Reshaping a minibinder for a HicB family antitoxin

The target is a type II toxin-antitoxin system HicB family antitoxin from Coriobacteriia, possibly a single domain of it.

Target sequence: MSRYIYEVVLTPDEDQPGFFNVTVPELDGCYTFGDGMTEALNMADDALKTFVAALLKFGDPIPEPTFGHKAPEGGMVIALSFETDASYIVDEVSPSEAAEMLGVSRPRVSHLIRDGILNAQKVAGETRITIDSIEAYLASPRKPGRPSKVSQEA

Starting design: MRRAARFAARALRENEGPFIVRARDGRQVVVRPETATLETDADGEPVLRYRRVTDDGTTQDAEVELA

Predicted starting complex, target first:
Amino acid sequence: MSRYIYEVVLTPDEDQPGFFNVTVPELDGCYTFGDGMTEALNMADDALKTFVAALLKFGDPIPEPTFGHKAPEGGMVIALSFETDASYIVDEVSPSEAAEMLGVSRPRVSHLIRDGILNAQKVAGETRITIDSIEAYLASPRKPGRPSKVSQEA
Amino acid sequence: MRRAARFAARALRENEGPFIVRARDGRQVVVRPETATLETDADGEPVLRYRRVTDDGTTQDAEVELA
């Protein structure tokens, strides 16, 4: 994990009073927004961590920061320092997607979650399953129909 | 059109590199424009379909409901 810094530019939204749009001059695709300054900055932090994590994951160049950007009228320029690495992006899927990837039924996916074989959590009332646990399950040797001894699992 | 959908539409037209979108569940994800299509579901709500690269280097179809 490494530390980065970029200036973010908060621009008042033209249509929704109190909203701010957030852009990052060095990172063209790193855009977000928030209702009020606090939400906009919290979203900017997460967006920066996510965007830089993606650059790291795919070996893309990470631009050098620049400073002294001009604040827009009614807006703000704030330098955000943050830590991130490629692991900040956690790939997760729905139970239906997991069933498709595994070639099994939805009830079987639920069984695998209950047994701790798939790693899952609820987000806003929806179950989300880590792709890492699905890939680990698919890569594991399995013995159909018999309990395995610990020394035979692998 | 939802705000994330307007930004996604512009980012797809420009096709200049990866971009962030905010999902309705509050998460922010990175999308590569060359893999993505902006669609509407049966209720008329914006959905972005795209492909992501998993940690082992394989690709997988993904979708996100846009905020």

The 67-residue binder rests its first helix against target Tyr31 and Phe33. Its first two strands lie along target Gly29 and the helix bearing Met43, Thr50 and Phe51, while its fourth strand and the following loop reach toward target Lys57, Phe58 and Glu92. Every structure and binding outcome here is a computer prediction, and none has been measured.

Each candidate makes one or two swaps in the working design, the best binder so far, and is compared with it.

Problem: Would you keep or drop proline in place of Arg3, in the binder's first helix?

Solution: Keep it; predicted binding improves, and this becomes the working design. Arginine forms a salt bridge with target Asp13, hydrogen-bonds to Gln16 and Asn21, and leans on Phe19 and Phe33. Proline retains only Phe33, so the contacts do not explain the gain. Its rigid ring may suit the start of a helix.

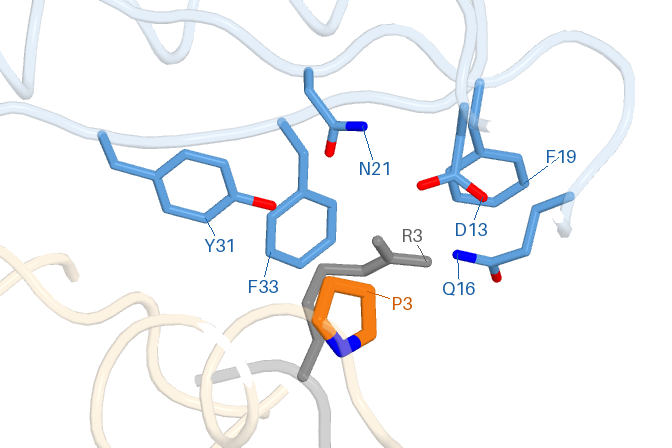
Proline (orange, new) in place of Arg3 (gray, old), with target residues including Asp13, Gln16 and Phe33 in blue. Dashes in these pictures mark polar contacts in a single prediction; only those that persist from model to model count as bonds in the text.

Problem: Does alanine in place of helix residue Arg10, with arginine in place of Glu63 on the fifth strand, improve recognition of the target?

Solution: No; predicted recognition is about the same, and neither swap is kept. Position 10 has no lasting target contact either way. Arg63 merely grazes target Ser96 and Glu97, where glutamate had no stable partner.

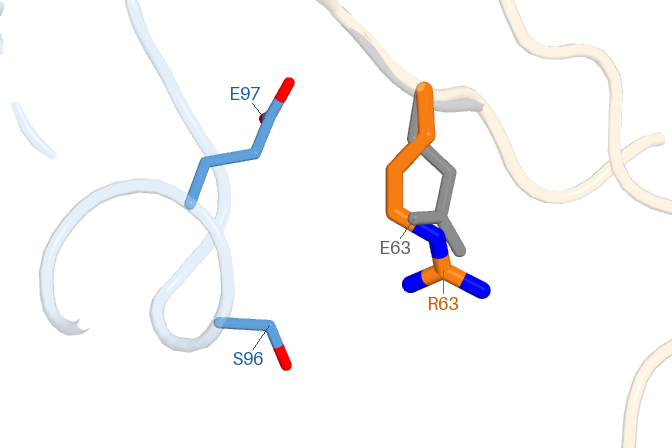
Arginine in place of Glu63 near target Ser96 and Glu97, with the old binder overlaid on the new pose.

Problem: Is tryptophan in place of Ala4, in the first helix, worth pursuing?

Solution: No, it is predicted to bind far worse. Alanine just brushes target Phe33, whereas tryptophan presses against Tyr31, Thr32 and Phe33. However, binder Arg22 loses its packing and backbone hydrogen bond with target Phe33, plus its salt bridge to Glu39. The bulky ring probably crowds out a more useful neighbor.

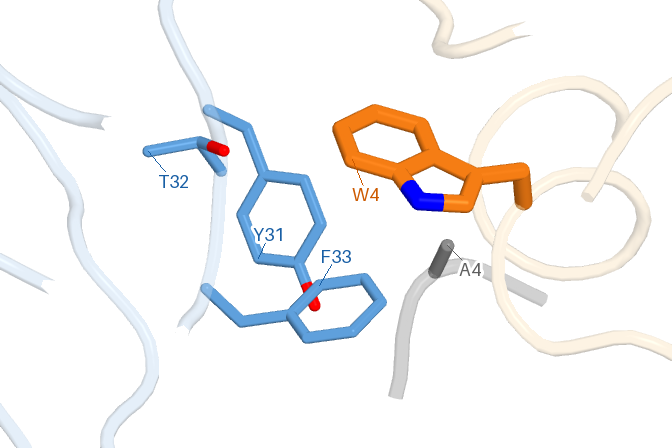
Tryptophan in place of Ala4 beside target Tyr31, Thr32 and Phe33.

Problem: Would you keep histidine in place of helix residue Phe7, together with leucine in place of Gln28 on the second strand?

Solution: Drop them; modelled binding suffers. Histidine still rests on target Tyr31. Leucine fits against the target helix but cannot make glutamine's hydrogen bonds to Thr32, Asp46 and the Met43 backbone. That loss is a plausible cause, though the swaps are not separated.

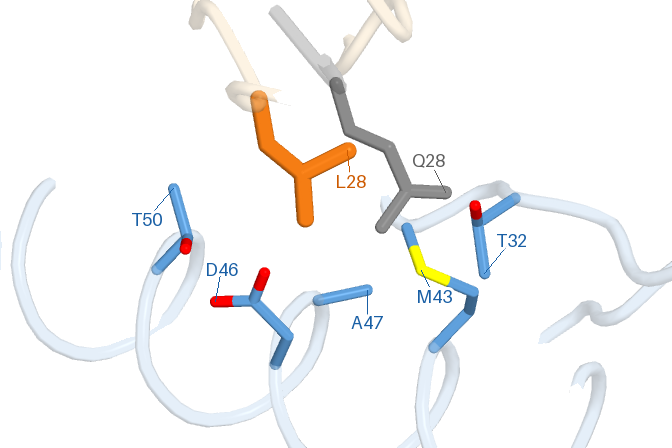
Leucine in place of Gln28 among target Thr32, Met43, Asp46 and Thr50.

Problem: Does tyrosine in place of Arg32, in a binder loop, improve recognition?

Solution: No, predicted recognition worsens. Both side chains lie against target Phe58, so the contacts offer no clear reason. An aromatic partner for that ring is evidently no automatic advantage.

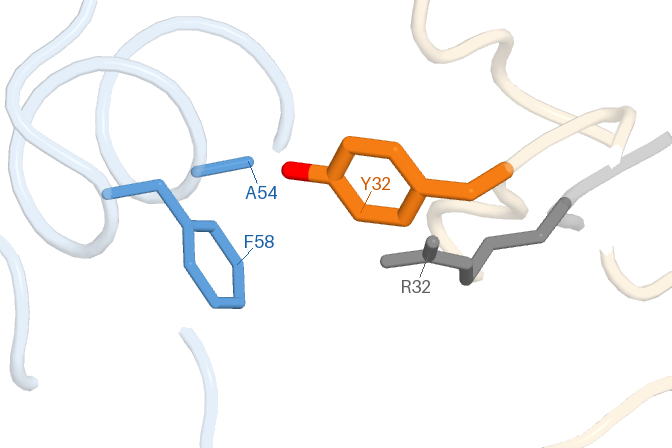
Tyrosine in place of Arg32 near target Ala54 and Phe58.

Problem: Is leucine in place of Arg49 on the fourth strand, with glutamate in place of Gln60 on the fifth, worth pursuing?

Solution: No, the pair is expected to bind worse. Neither residue at 49 holds a target contact, and position 60 loses a faint touch on target Val93. Both swaps make the binder more negative, which may be unwelcome near this acidic part of the target.

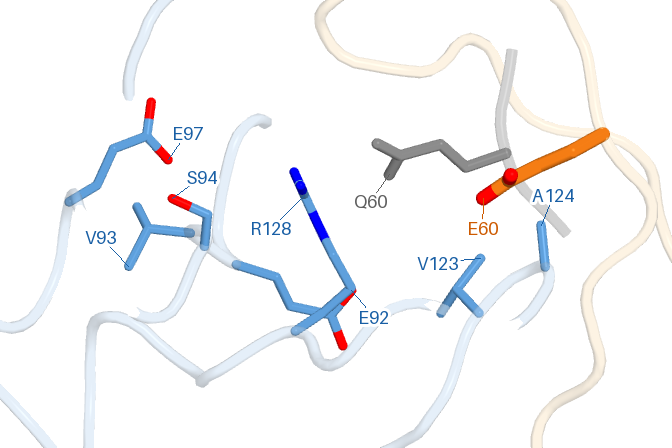
Glutamate in place of Gln60 near target Glu92, Val93 and Glu97.

Problem: Would you keep serine in place of fourth-strand Arg52, along with methionine in place of Gln60?

Solution: Drop them; predicted binding declines. Serine removes a possible repulsion from target Arg128 but finds no partner. Methionine settles against target Val93 and Met101, where glutamine only skimmed Val93. Both changes look helpful, so the contacts leave the decline unexplained.

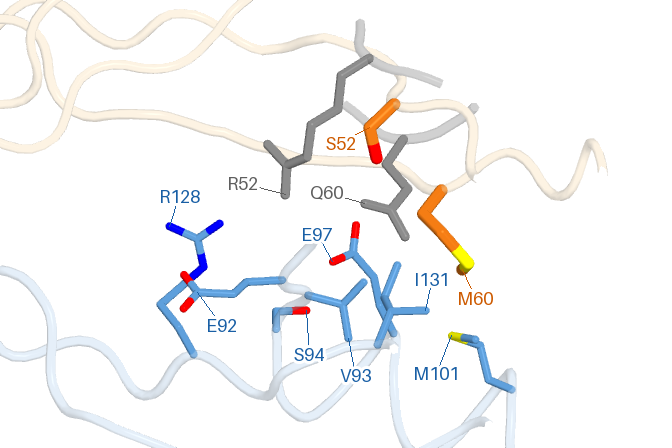
Methionine in place of Gln60 and serine in place of Arg52, near target Val93, Met101 and Arg128.

Problem: Does glycine in place of Phe7, with glutamate in place of loop residue Asp55, improve recognition?

Solution: No, computed recognition worsens. Glycine gives up most of the contact with target Tyr31, and glutamate loses aspartate's salt bridge to target Lys57 despite having the same charge. The binder also shifts, and its Arg22 gains a hydrogen bond to target Thr32 but loses Glu39. Either swap could be responsible.

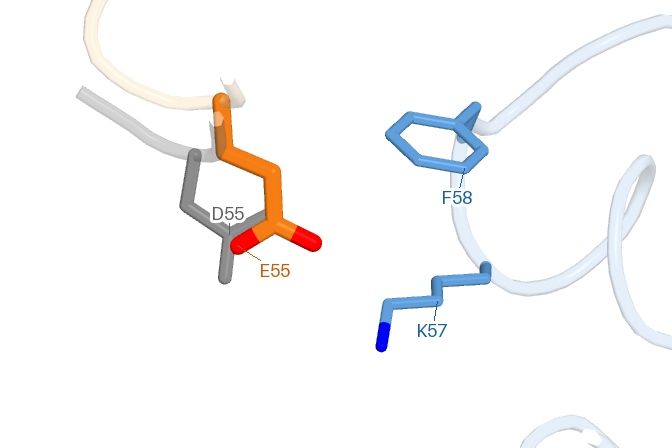
Glutamate in place of Asp55 near target Lys57 and Phe58, with the old binder overlaid on the new pose.

Problem: Is leucine in place of Arg52, with leucine in place of the C-terminal Ala67, worth pursuing?

Solution: No, this candidate is predicted to bind worse. Leu52 escapes the like charge of target Arg128 but only grazes Asp91, Glu92 and Ile131. Leu67 meets target Phe33 just as alanine does. A greasy side chain may be a poor match for the acids near position 52, but its effect is not isolated.

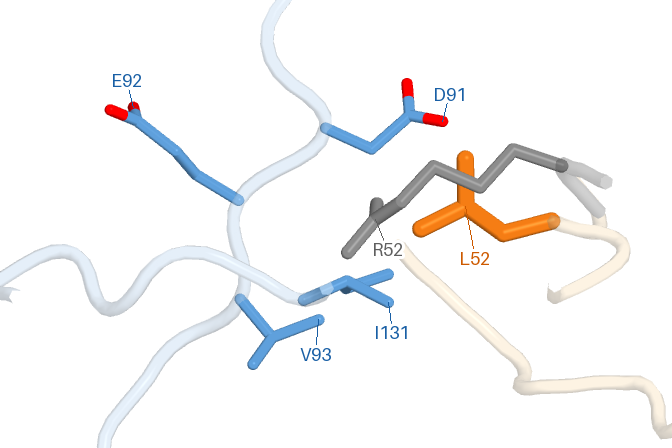
Leucine in place of Arg52 near target Asp91, Glu92 and Ile131, with the old binder overlaid on the new pose.

Problem: Would you keep valine in place of Ala67 on its own?

Solution: Drop it; modelled binding suffers. Valine still touches target Phe33, but binder Arg22, which shares that ring, loses its salt bridge to target Glu39. Extra bulk here may disturb the arginine.

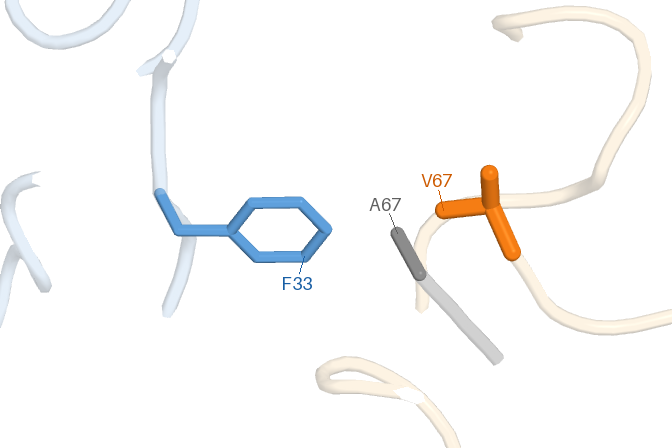
Valine in place of Ala67 beside target Phe33.

Problem: Does leucine in place of Ile20 on the first strand, with arginine in place of Glu63, improve recognition?

Solution: Yes, predicted recognition improves, and both swaps enter the working design. Leucine preserves the backbone hydrogen bond to target Gly29 and the packing on Thr50 and Phe51, and adds Ala47. Binder Val30 now reaches target Phe51 too. Arg63 lies along target Glu97 and forms a salt bridge with Glu100, where glutamate made no lasting contact. Arg63 brought no gain when paired with Ala10, so leucine may matter, but neither swap is tested alone.

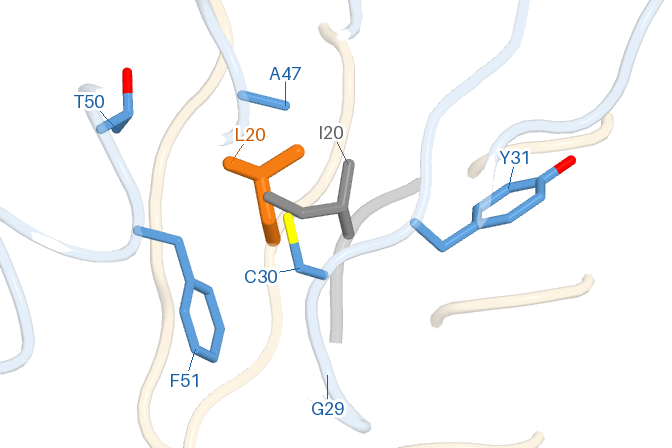
Leucine in place of Ile20 among target Gly29, Ala47, Thr50 and Phe51.

Problem: Is arginine in place of Thr37 on the third strand, with aspartate in place of Glu45 on the fourth, worth pursuing?

Solution: Yes, it is predicted to bind better and becomes the working design. Neither position holds a target contact before or after, so any benefit is presumably indirect, perhaps through the binder's fold or overall charge.

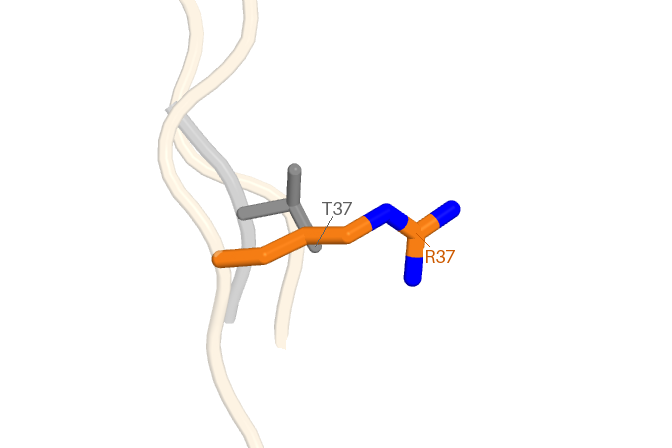
Arginine in place of Thr37, with no target residue close enough to draw.

Problem: Would you keep leucine in place of Gln28, together with alanine in place of Asp55?

Solution: Drop them; predicted binding falls sharply. Leucine again forfeits glutamine's hydrogen bonds to target Thr32, Met43 and Asp46. Alanine loses the salt bridge to target Lys57 and a backbone hydrogen bond to Asp91. Binder Val30 also slips off target Thr50 and Phe51. Removing two polar anchors together probably accounts for the large drop.

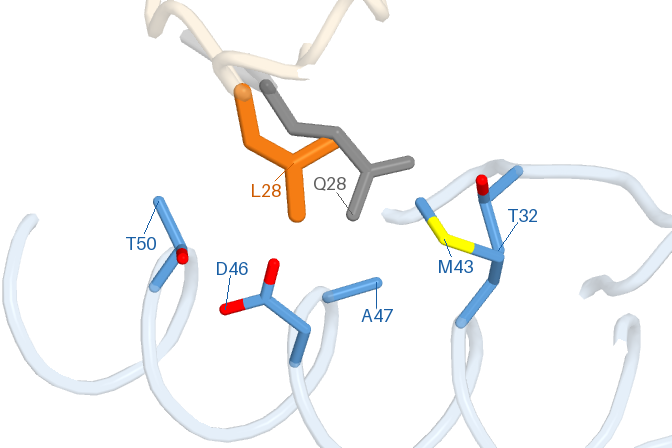
Leucine in place of Gln28 near target Thr32, Asp46, Ala47 and Thr50.

Problem: Does proline in place of loop residue Asp25, with glutamate in place of Arg52, improve recognition?

Solution: No, computed recognition worsens. Position 25 touches target Glu126 either way. In the current working design, Arg52 forms a salt bridge with target Glu97 and rests on Ile131; glutamate loses both and sits near the like charge of Asp91. The bridges from binder Arg49 to target Glu100 and binder Asp55 to target Lys57 also vanish. Charge reversal is the likelier cause.

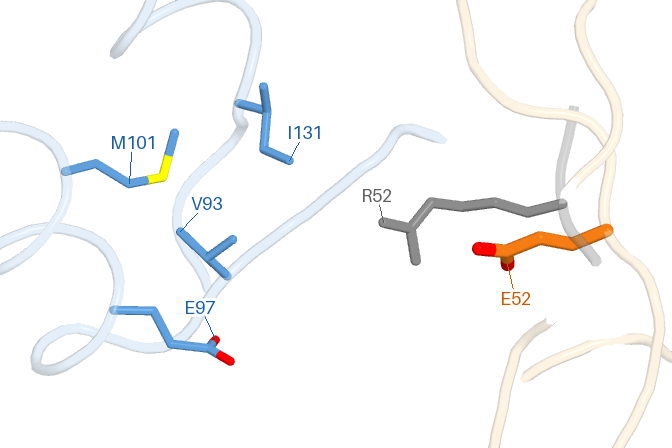
Glutamate in place of Arg52 near target Val93, Glu97 and Ile131.

Problem: Is leucine in place of Arg49, with glutamine in place of Arg63, worth pursuing?

Solution: No, it is expected to bind worse. Both arginines now form salt bridges with target Glu100, and neither replacement can. Glutamine still lies along target Glu97 but loses the hydrogen bonds to it and Ser96. This acidic helix seems to favor positive partners.

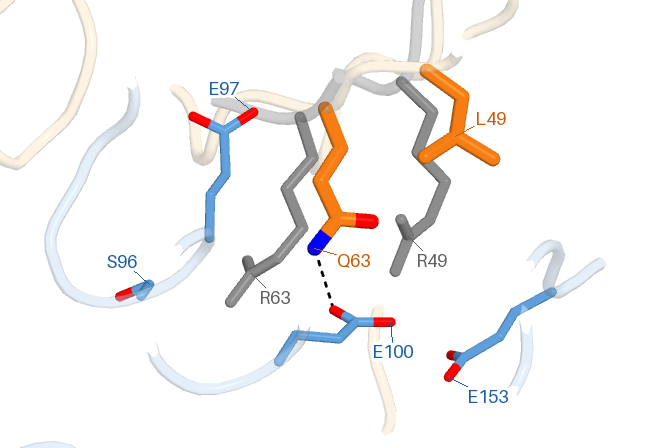
Glutamine in place of Arg63 and leucine in place of Arg49, near target Ser96, Glu97 and Glu100.

Problem: Would you keep glycine in place of Ala62, on the fifth strand?

Solution: Drop it; predicted binding weakens. Both residues only skim target Glu97, although binder Arg63 now sits near the like charge of target Arg106. Glycine's flexibility may loosen the strand that positions this arginine.

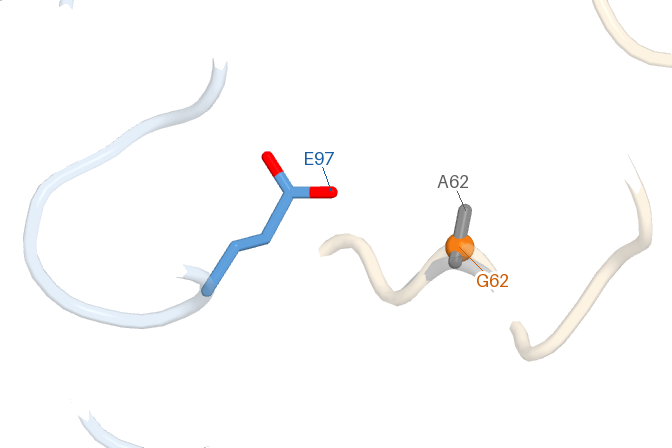
Glycine in place of Ala62 near target Glu97.

The best design overall carries Pro3, Leu20, Arg37, Asp45 and Arg63. It is predicted to bind far better than the starting design, with a confidently modelled interface.

Final design: MRPAARFAARALRENEGPFLVRARDGRQVVVRPETARLETDADGDPVLRYRRVTDDGTTQDARVELA

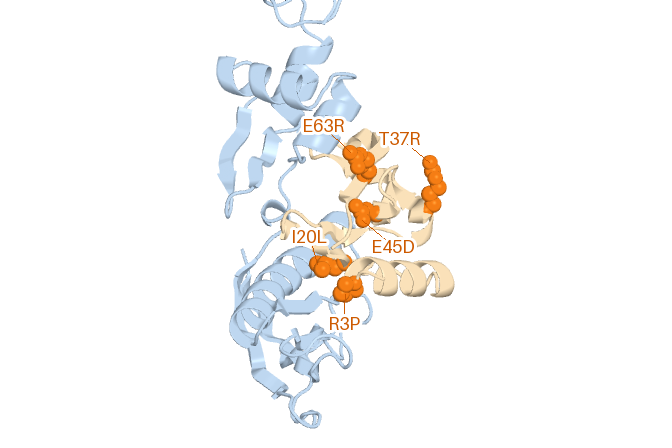
The final complex, with the target pale blue, the binder pale orange and side chains changed from the start as orange spheres.

The predictions favor a hydrophobic center: binder Leu20 and Val30 on target Thr50 and Phe51, with the Leu20 backbone bonded to target Gly29 and binder Phe7 on target Tyr31. Beside it, they favor polar anchors on the binder: Arg22 for target Phe33 and Glu39, Gln28 for target Thr32, Met43 and Asp46, and Asp55 for target Lys57. They also favor arginines at binder positions 49, 52 and 63, facing target Glu97 and Glu100. Much of this evidence comes from paired swaps, so individual contributions remain uncertain.

Around target Phe33, the predictions favor compact binder residues: Pro3, Ala4 and Ala67. They argue against bulk that disturbs Arg22, trading polar anchors for nonpolar side chains, adding negative charge near the acidic helix, and placing glycine at strand position 62.